# An Antibody Against a Streptomyces STAS Domain Protein

Let's begin with the surface our binder covers. On this STAS domain-containing protein from Streptomyces, an acidic turn joins two strands, hydrophobic side chains lie between the strands and a helix, and arginines flank the patch.

Here is the target: MLQLISRQDDLVIASLEGEVDLFTSDEVRAAGERLLDDGCRLLILDTSPLTYIDSSGITALLALWQRLEDEHGALIMAIPDEHLRRRMGILGLDGVITVTATLHDALTRARAIGAGAVPRPRTSQTEAETA

And here is the starting antibody Fv: VH: EVQLVQSGAEVKKPGASVKVSCKASGYTFTRDYMHWVRQAPGQGLEWIGYIDPLNGRTTYRRKFQGRVTMTADTSTSTVYMELSSLRSEDTAVYYCARRRIFSFYFDYWGQGTLVTVSS VL: DVQVTQSPSSLSASVGDRVTITCRSSQSASDDLLGNLLSWYLHKPGKAPQLLIYEGSTRASGVPDRFSGSGSGTDFTLTISSLQPEDFATYYCQQQKNRLFTFGQGTKVEIK

Predicted starting complex, target first:
Amino acid sequence: MLQLISRQDDLVIASLEGEVDLFTSDEVRAAGERLLDDGCRLLILDTSPLTYIDSSGITALLALWQRLEDEHGALIMAIPDEHLRRRMGILGLDGVITVTATLHDALTRARAIGAGAVPRPRTSQTEAETA
Amino acid sequence: EVQLVQSGAEVKKPGASVKVSCKASGYTFTRDYMHWVRQAPGQGLEWIGYIDPLNGRTTYRRKFQGRVTMTADTSTSTVYMELSSLRSEDTAVYYCARRRIFSFYFDYWGQGTLVTVSS
Amino acid sequence: DVQVTQSPSSLSASVGDRVTITCRSSQSASDDLLGNLLSWYLHKPGKAPQLLIYEGSTRASGVPDRFSGSGSGTDFTLTISSLQPEDFATYYCQQQKNRLFTFGQGTKVEIK
Repeated sequence: MLQLISRQDDLVIASLEGEVDLFTSDEVRAAGERLLDDGCRLLILDTSPLTYIDSSGITALLALWQRLEDEHGALIMAIPDEHLRRRMGILGLDGVITVTATLHDALTRARAIGAGAVPRPRTSQTEAETA
Repeated sequence: EVQLVQSGAEVKKPGASVKVSCKASGYTFTRDYMHWVRQAPGQGLEWIGYIDPLNGRTTYRRKFQGRVTMTADTSTSTVYMELSSLRSEDTAVYYCARRRIFSFYFDYWGQGTLVTVSS
Repeated sequence: DVQVTQSPSSLSASVGDRVTITCRSSQSASDDLLGNLLSWYLHKPGKAPQLLIYEGSTRASGVPDRFSGSGSGTDFTLTISSLQPEDFATYYCQQQKNRLFTFGQGTKVEIK
């Protein structure tokens, strides 16, 4: 489920908790869309409490990402689980959605965007160097 | 090369309205927020509110709620602030100021517009 | 509502002096995840305000290194290590809390 952690105007930090699948992905998408409707343009998702995600969950995240892109915003996923990060890389999603290993790195990326710096997508660099 | 160019000085009578413009250039107009800040003679800076030019959403300081209206024209990259029911204490220099998305400060300011309210 | 008070309201100093201005807020300007939501501006009559410091301590581009910001929570400080003739101005701190933005009342710096 998507849970709000912190908000400052257009910047929202939320968590993905538990299972995000066929049974829950519509609710995750709807919760994310409500945040965007309320002025969120940067959504940081902490996936540390995430236990499972499938193609339905990934489709929900891509829908949120697409809307954020259309509105000049950003979606950043903090994925501390190395296996999930690798899976995102295999699926090519780290070339679309910005992925970081920690929430701290996600916040660093957000500050760079706010300051006018345009960081390179982290996921293209990290995926190539897993050895 | 970000520039914010405001309309010229205005003289108004009490009870009238004033509409100040701020034309933006040098950046993607709909990406960033536009704020309005004023300074009355002998006073400090006072924040009025802001507009999101992408969707027209506004947030106003409670003191100005009901008297201020901000609009944006994306075809001309221009933000307008209209203040109604003018009083002498509304005499001030009015500034537009840009805030980038995901930031917490005003990085570029217009040159200011003097609005004088006198009988 | 957030209330922001600067101290002192005015001061006189000589060229070369160290100047310290404080900013106190009724509500913390520090967020555990987002850092310090406080900035400092310089304002001279007839000119637009100019950003000096953002996020509590980060110097804006082109701002000389004699300007520094420090502090956390409800208490922040702007320091000018060696006052120059061009530093005559009124200085403002500004806090963001969610969608609300609040300026301090200002500190006027005059040369003796």

Nothing here is measured; every structure and every effect is a prediction. Antibody residues carry H: or L: for the heavy or light chain, target residues have no prefix, and numbering is sequential along each chain. We compare each mutant with the parent sequence, the best design up to that point.

## The hydrophobic patch and its flanking helix

We start in CDR-H3 with H:Phe102 to Asn. The phenylalanine rests against Arg41, Leu42, Gly73 and Ile113, and makes a backbone hydrogen bond to Asp10. When the substitution is modeled, the complex is destabilized. No reliable pose emerges, but a small polar amide probably cannot replace the ring's packing.

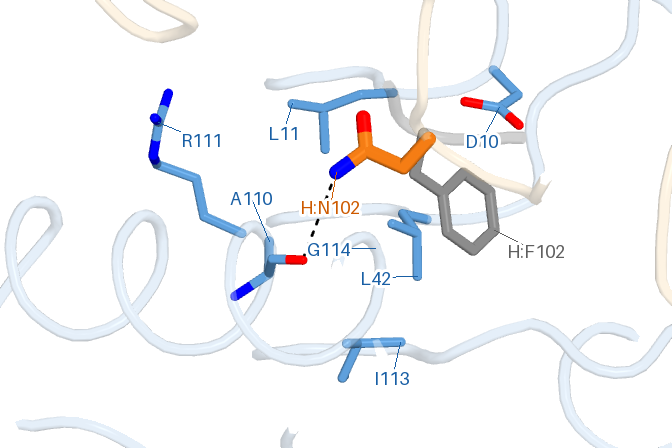
H:Phe102 to Asn near Asp10, Leu42 and Ile113, with the old side chain gray, the new one orange and target residues blue. In every panel, a dashed line is a polar contact in that particular model; the description keeps to bonds found in a majority of the models.

Over in CDR-L1, take L:Leu34 to Met. The leucine touches Gln8 and Leu11, with a backbone hydrogen bond to Arg111. This substitution is predicted to be detrimental to binding. The mutant's placement is uncertain; perhaps a longer, more flexible chain fits less well than a branched one.

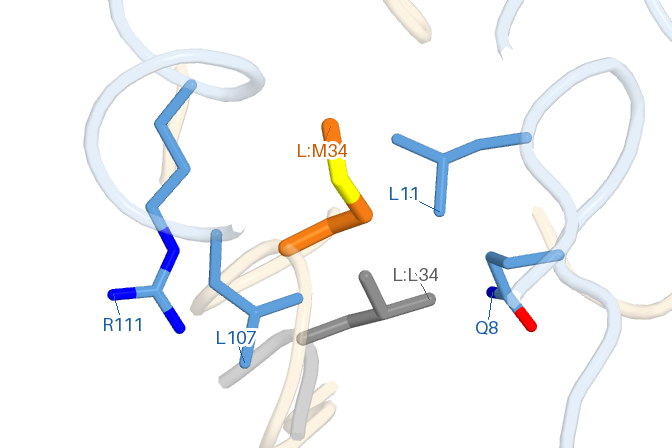
L:Leu34 to Met beside Gln8, Leu11, Leu107 and Arg111.

Now try L:Leu34 to Ile, starting from those same contacts. If you make this substitution, predicted binding goes up, and the mutant becomes the parent sequence. Isoleucine keeps the same partners, so contacts alone don't explain the gain. Branching nearer the backbone may steady the loop.

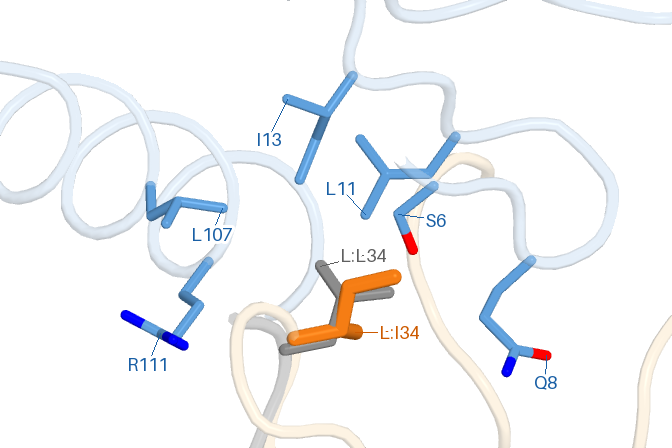
L:Leu34 to Ile among Gln8, Leu11, Ile13 and Arg111.

Next door is L:Gly35 to Glu, where the glycine only grazes Arg111. In the model, the complex is strongly destabilized. We have no dependable pose to inspect, but the loop may need glycine's small size or backbone freedom.

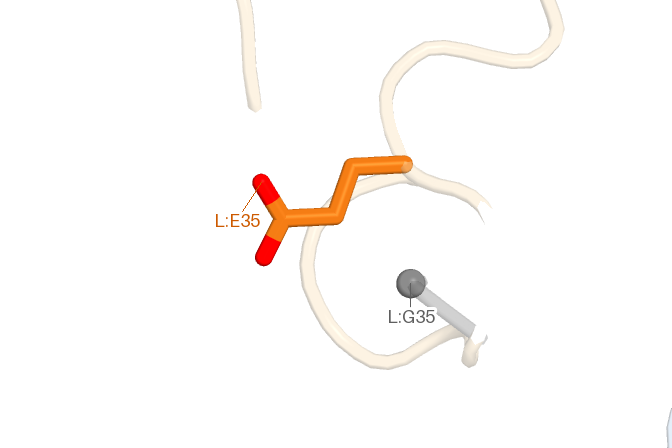
L:Gly35 to Glu, with no target residue near enough to draw.

The next mutant combines H:Ser103 to Phe with L:Lys97 to Trp. The serine sits against Gly114, while the lysine, in CDR-L3, brushes Gln8. Together they are predicted to benefit binding, and we carry both forward. The phenylalanine spreads across Arg111, Gly114 and Ala115, while the tryptophan still hardly reaches Gln8. H:Arg31 and H:Arg100 also gain hydrogen bonds to the helix backbone. Better coverage of the helix is a plausible reason, though we cannot credit either substitution alone.

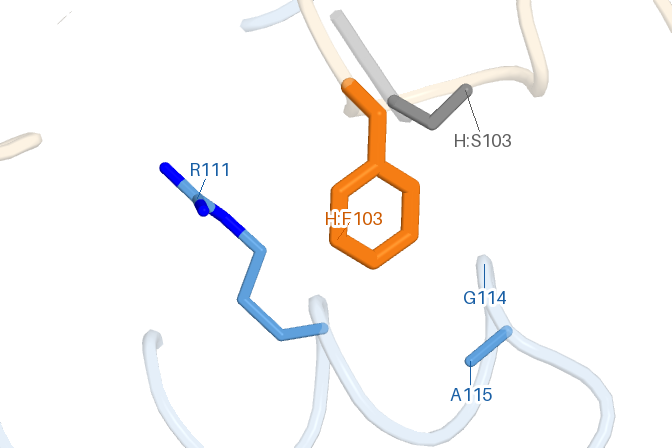
H:Ser103 to Phe beside Arg111, Gly114 and Ala115.

## Around the acidic turn

Consider L:Leu37 to Arg, in CDR-L1. The leucine lies against Gln8, just before the turn. If you make this substitution, predicted binding rises sharply, and it joins the parent sequence. Arginine still contacts Gln8, while L:Ile34 now reaches Ser6 and Arg7, and L:Asn98 gains a backbone-to-backbone hydrogen bond with Asp9. A long polar side chain may suit the glutamine better and help the light chain settle along the strand.

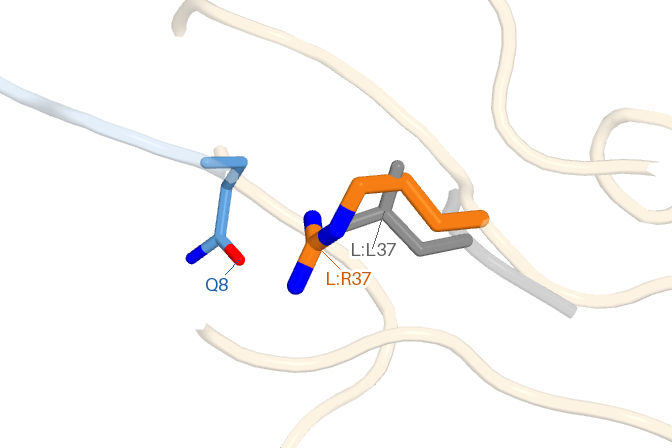
L:Leu37 to Arg next to Gln8.

In CDR-H1 we have H:Tyr33 to Asn. The tyrosine leans on Asp10 and hydrogen-bonds to it. When we model the substitution, the complex is less stable. Asparagine scarcely reaches Asp9 or Asp10, and although H:Arg99 and H:Ile101 pick up contacts with Asp10, H:Phe102 loses some packing. Asparagine is probably too short for the job.

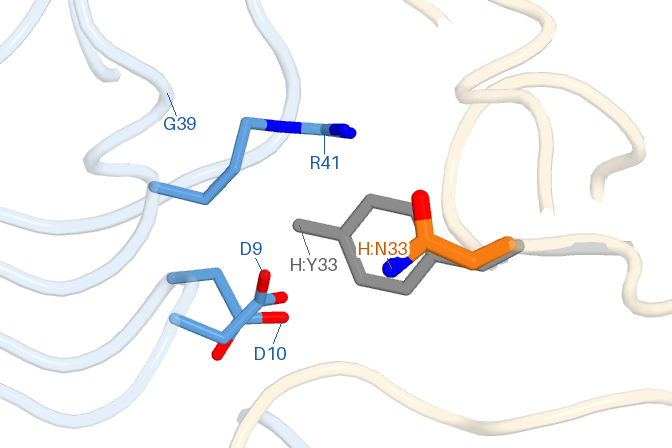
H:Tyr33 to Asn near Asp9, Asp10 and Arg41.

## Where CDR-H3 meets the helix

Now for H:Arg100 to Tyr. The arginine contacts Ala115 and hydrogen-bonds to its backbone. Applied to the parent sequence, this is predicted to hurt binding. Tyrosine still touches Ala115 but drops the hydrogen bond, and H:Phe103 loses Gly114 and Ala115. Arginine's flexible reach may better suit the exposed backbone at the helix end.

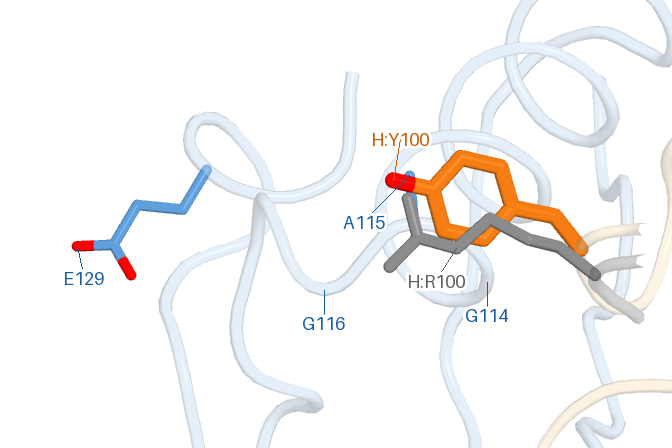
H:Arg100 to Tyr near Gly114, Ala115 and Gly116.

Next comes H:Phe102 to Asp. In the current parent sequence, the ring contacts Arg41, Leu42, Gly73, Ala74 and Gly114, with backbone hydrogen bonds to Asp10 and Arg111. Make this substitution and predicted binding falls steeply. The pose is unresolved, but losing the ring and putting a charge among hydrophobic groups are both likely to be costly.

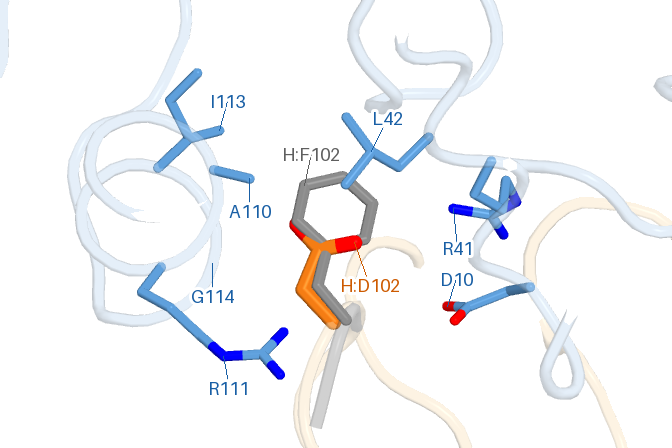
H:Phe102 to Asp, overlaid on the parent's pose, near Asp10, Arg41, Leu42 and Arg111.

What about H:Phe102 to Tyr, from the same starting contacts? When it is modeled, the complex is essentially unaffected, so we keep phenylalanine. Tyrosine nestles against Leu11, Leu42, Ala110 and Arg111; H:Ile101 gains Leu42, and L:Ile34 loses its hydrogen bond to Arg111. Alongside asparagine and aspartate, this suggests that a large ring is what matters.

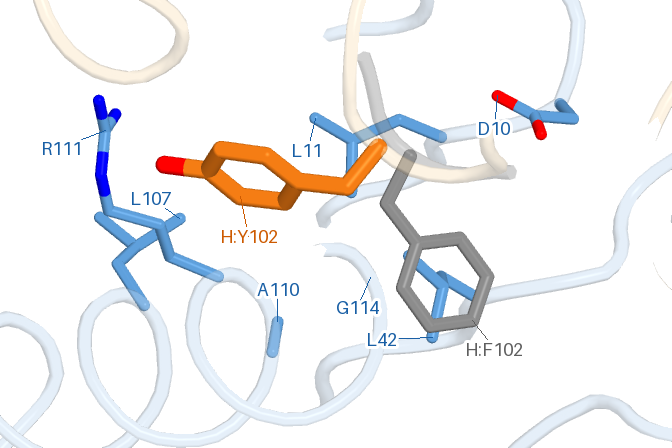
H:Phe102 to Tyr among Leu11, Leu42, Ala110 and Arg111.

## The light-chain rim

In CDR-L3, take L:Arg99 to Gln. The arginine forms a salt bridge with Asp38 and hydrogen-bonds to its backbone, but also sits near the positive Arg7. The substitution is predicted to be roughly neutral, and the parent sequence stands. Glutamine only skims Asp9 and Asp38, so lost attraction may be offset by relieved repulsion.

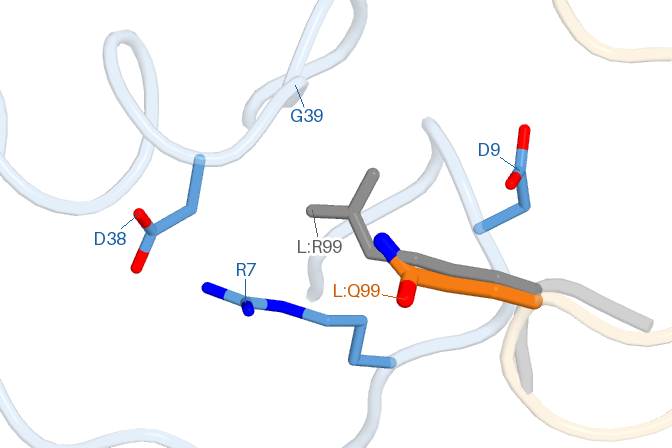
L:Arg99 to Gln near Arg7, Asp9 and Asp38.

In CDR-L1, we pair L:Asp31 to Glu with L:Leu33 to Ile. The aspartate hydrogen-bonds to Ser6, and the leucine touches Ile13. If you make both, predicted binding stays about where it was, and neither is kept. Glutamate has no lasting contact, isoleucine meets Ser6 and Ile13, and new hydrogen bonds link L:Asp32 to Gln8 and H:Arg100 to the Gly114 backbone. Gains and losses may cancel.

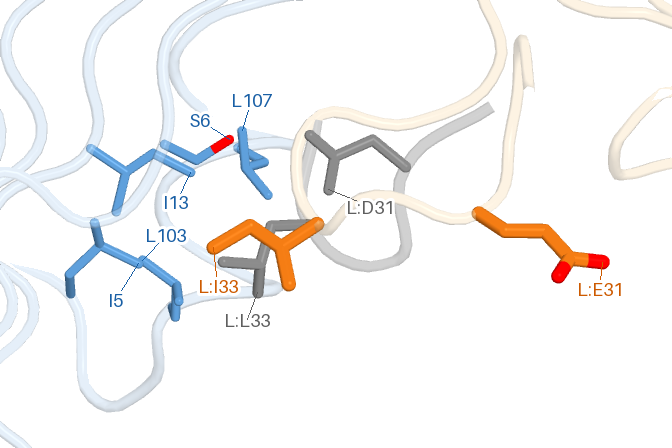
L:Asp31 to Glu and L:Leu33 to Ile near Ser6, Ile13 and Leu103.

## The heavy chain at the turn

We return to the tyrosine that contacts and hydrogen-bonds to Asp10, with H:Tyr33 to Asp. The modeled complex is greatly destabilized. The new carboxylate lies close to Asp9 and Asp10, and despite some gains elsewhere, H:Phe102 loses its backbone hydrogen bond to Asp10. Charge repulsion probably compounds the loss of reach we saw with asparagine.

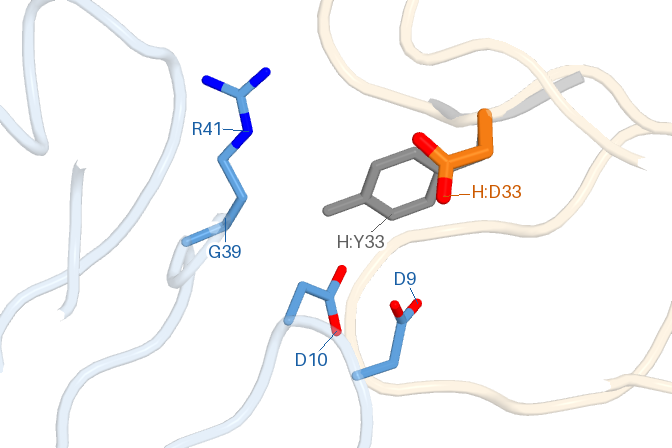
H:Tyr33 to Asp near Asp9, Asp10 and Arg41.

Back in CDR-H3, consider H:Phe104 to Ser. This ring lies on Gln8 and Leu11. The substitution is predicted to be beneficial, and we keep it. Serine makes no persistent target contact, but H:Arg99 gains a salt bridge to Asp10, H:Thr30 a backbone hydrogen bond to Arg41, and H:Ile101 a contact with Leu42. Meanwhile, H:Arg100 lets go of Ala115, and H:Phe102 of Arg41. Removing bulk may let the loop reseat more favorably.

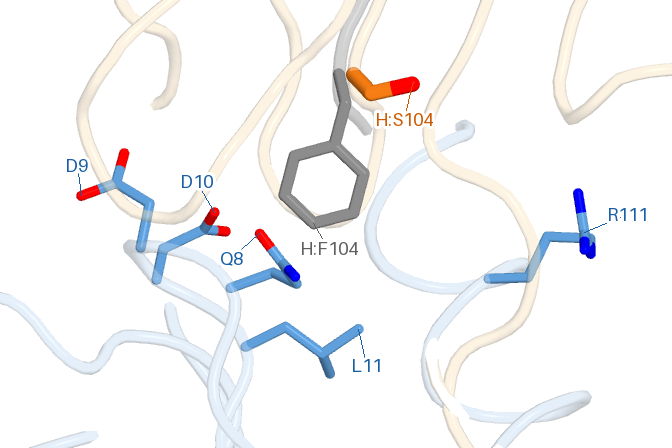
H:Phe104 to Ser near Gln8, Asp10 and Leu11.

## The whole interface

That mutant is our best design overall, predicted to bind far better than the start, with a confidently modeled interface. It carries H:Ser103 to Phe, H:Phe104 to Ser, L:Leu34 to Ile, L:Leu37 to Arg and L:Lys97 to Trp.

Here is its sequence: VH: EVQLVQSGAEVKKPGASVKVSCKASGYTFTRDYMHWVRQAPGQGLEWIGYIDPLNGRTTYRRKFQGRVTMTADTSTSTVYMELSSLRSEDTAVYYCARRRIFFSYFDYWGQGTLVTVSS VL: DVQVTQSPSSLSASVGDRVTITCRSSQSASDDLIGNRLSWYLHKPGKAPQLLIYEGSTRASGVPDRFSGSGSGTDFTLTISSLQPEDFATYYCQQQWNRLFTFGQGTKVEIK

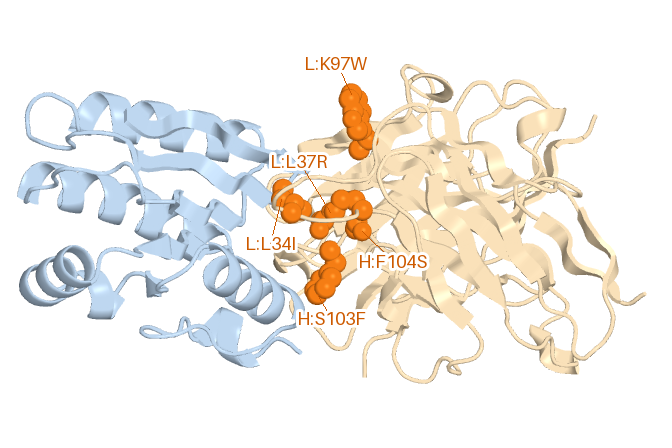
The final complex, with the target pale blue, the binder pale orange and side chains that differ from the start as orange spheres.

So what does this target want? On the hydrophobic patch, the predictions favor an aromatic ring at H:102, against Leu11 and Leu42, and isoleucine at L:34, along the strand. At the acidic turn, they favor the long hydrogen-bond donor H:Tyr33, with H:Arg99 pairing with the aspartates and L:Arg37 beside Gln8. They also favor a small residue at H:104, and H:Phe103 on the helix, at least together with L:Trp97. The rim at L:31, L:33 and L:99 looks more forgiving.

The predictions argue against short polar residues at H:102 or H:33, especially acidic ones, and against methionine at L:34, glutamate in place of L:Gly35, and tyrosine in place of H:Arg100.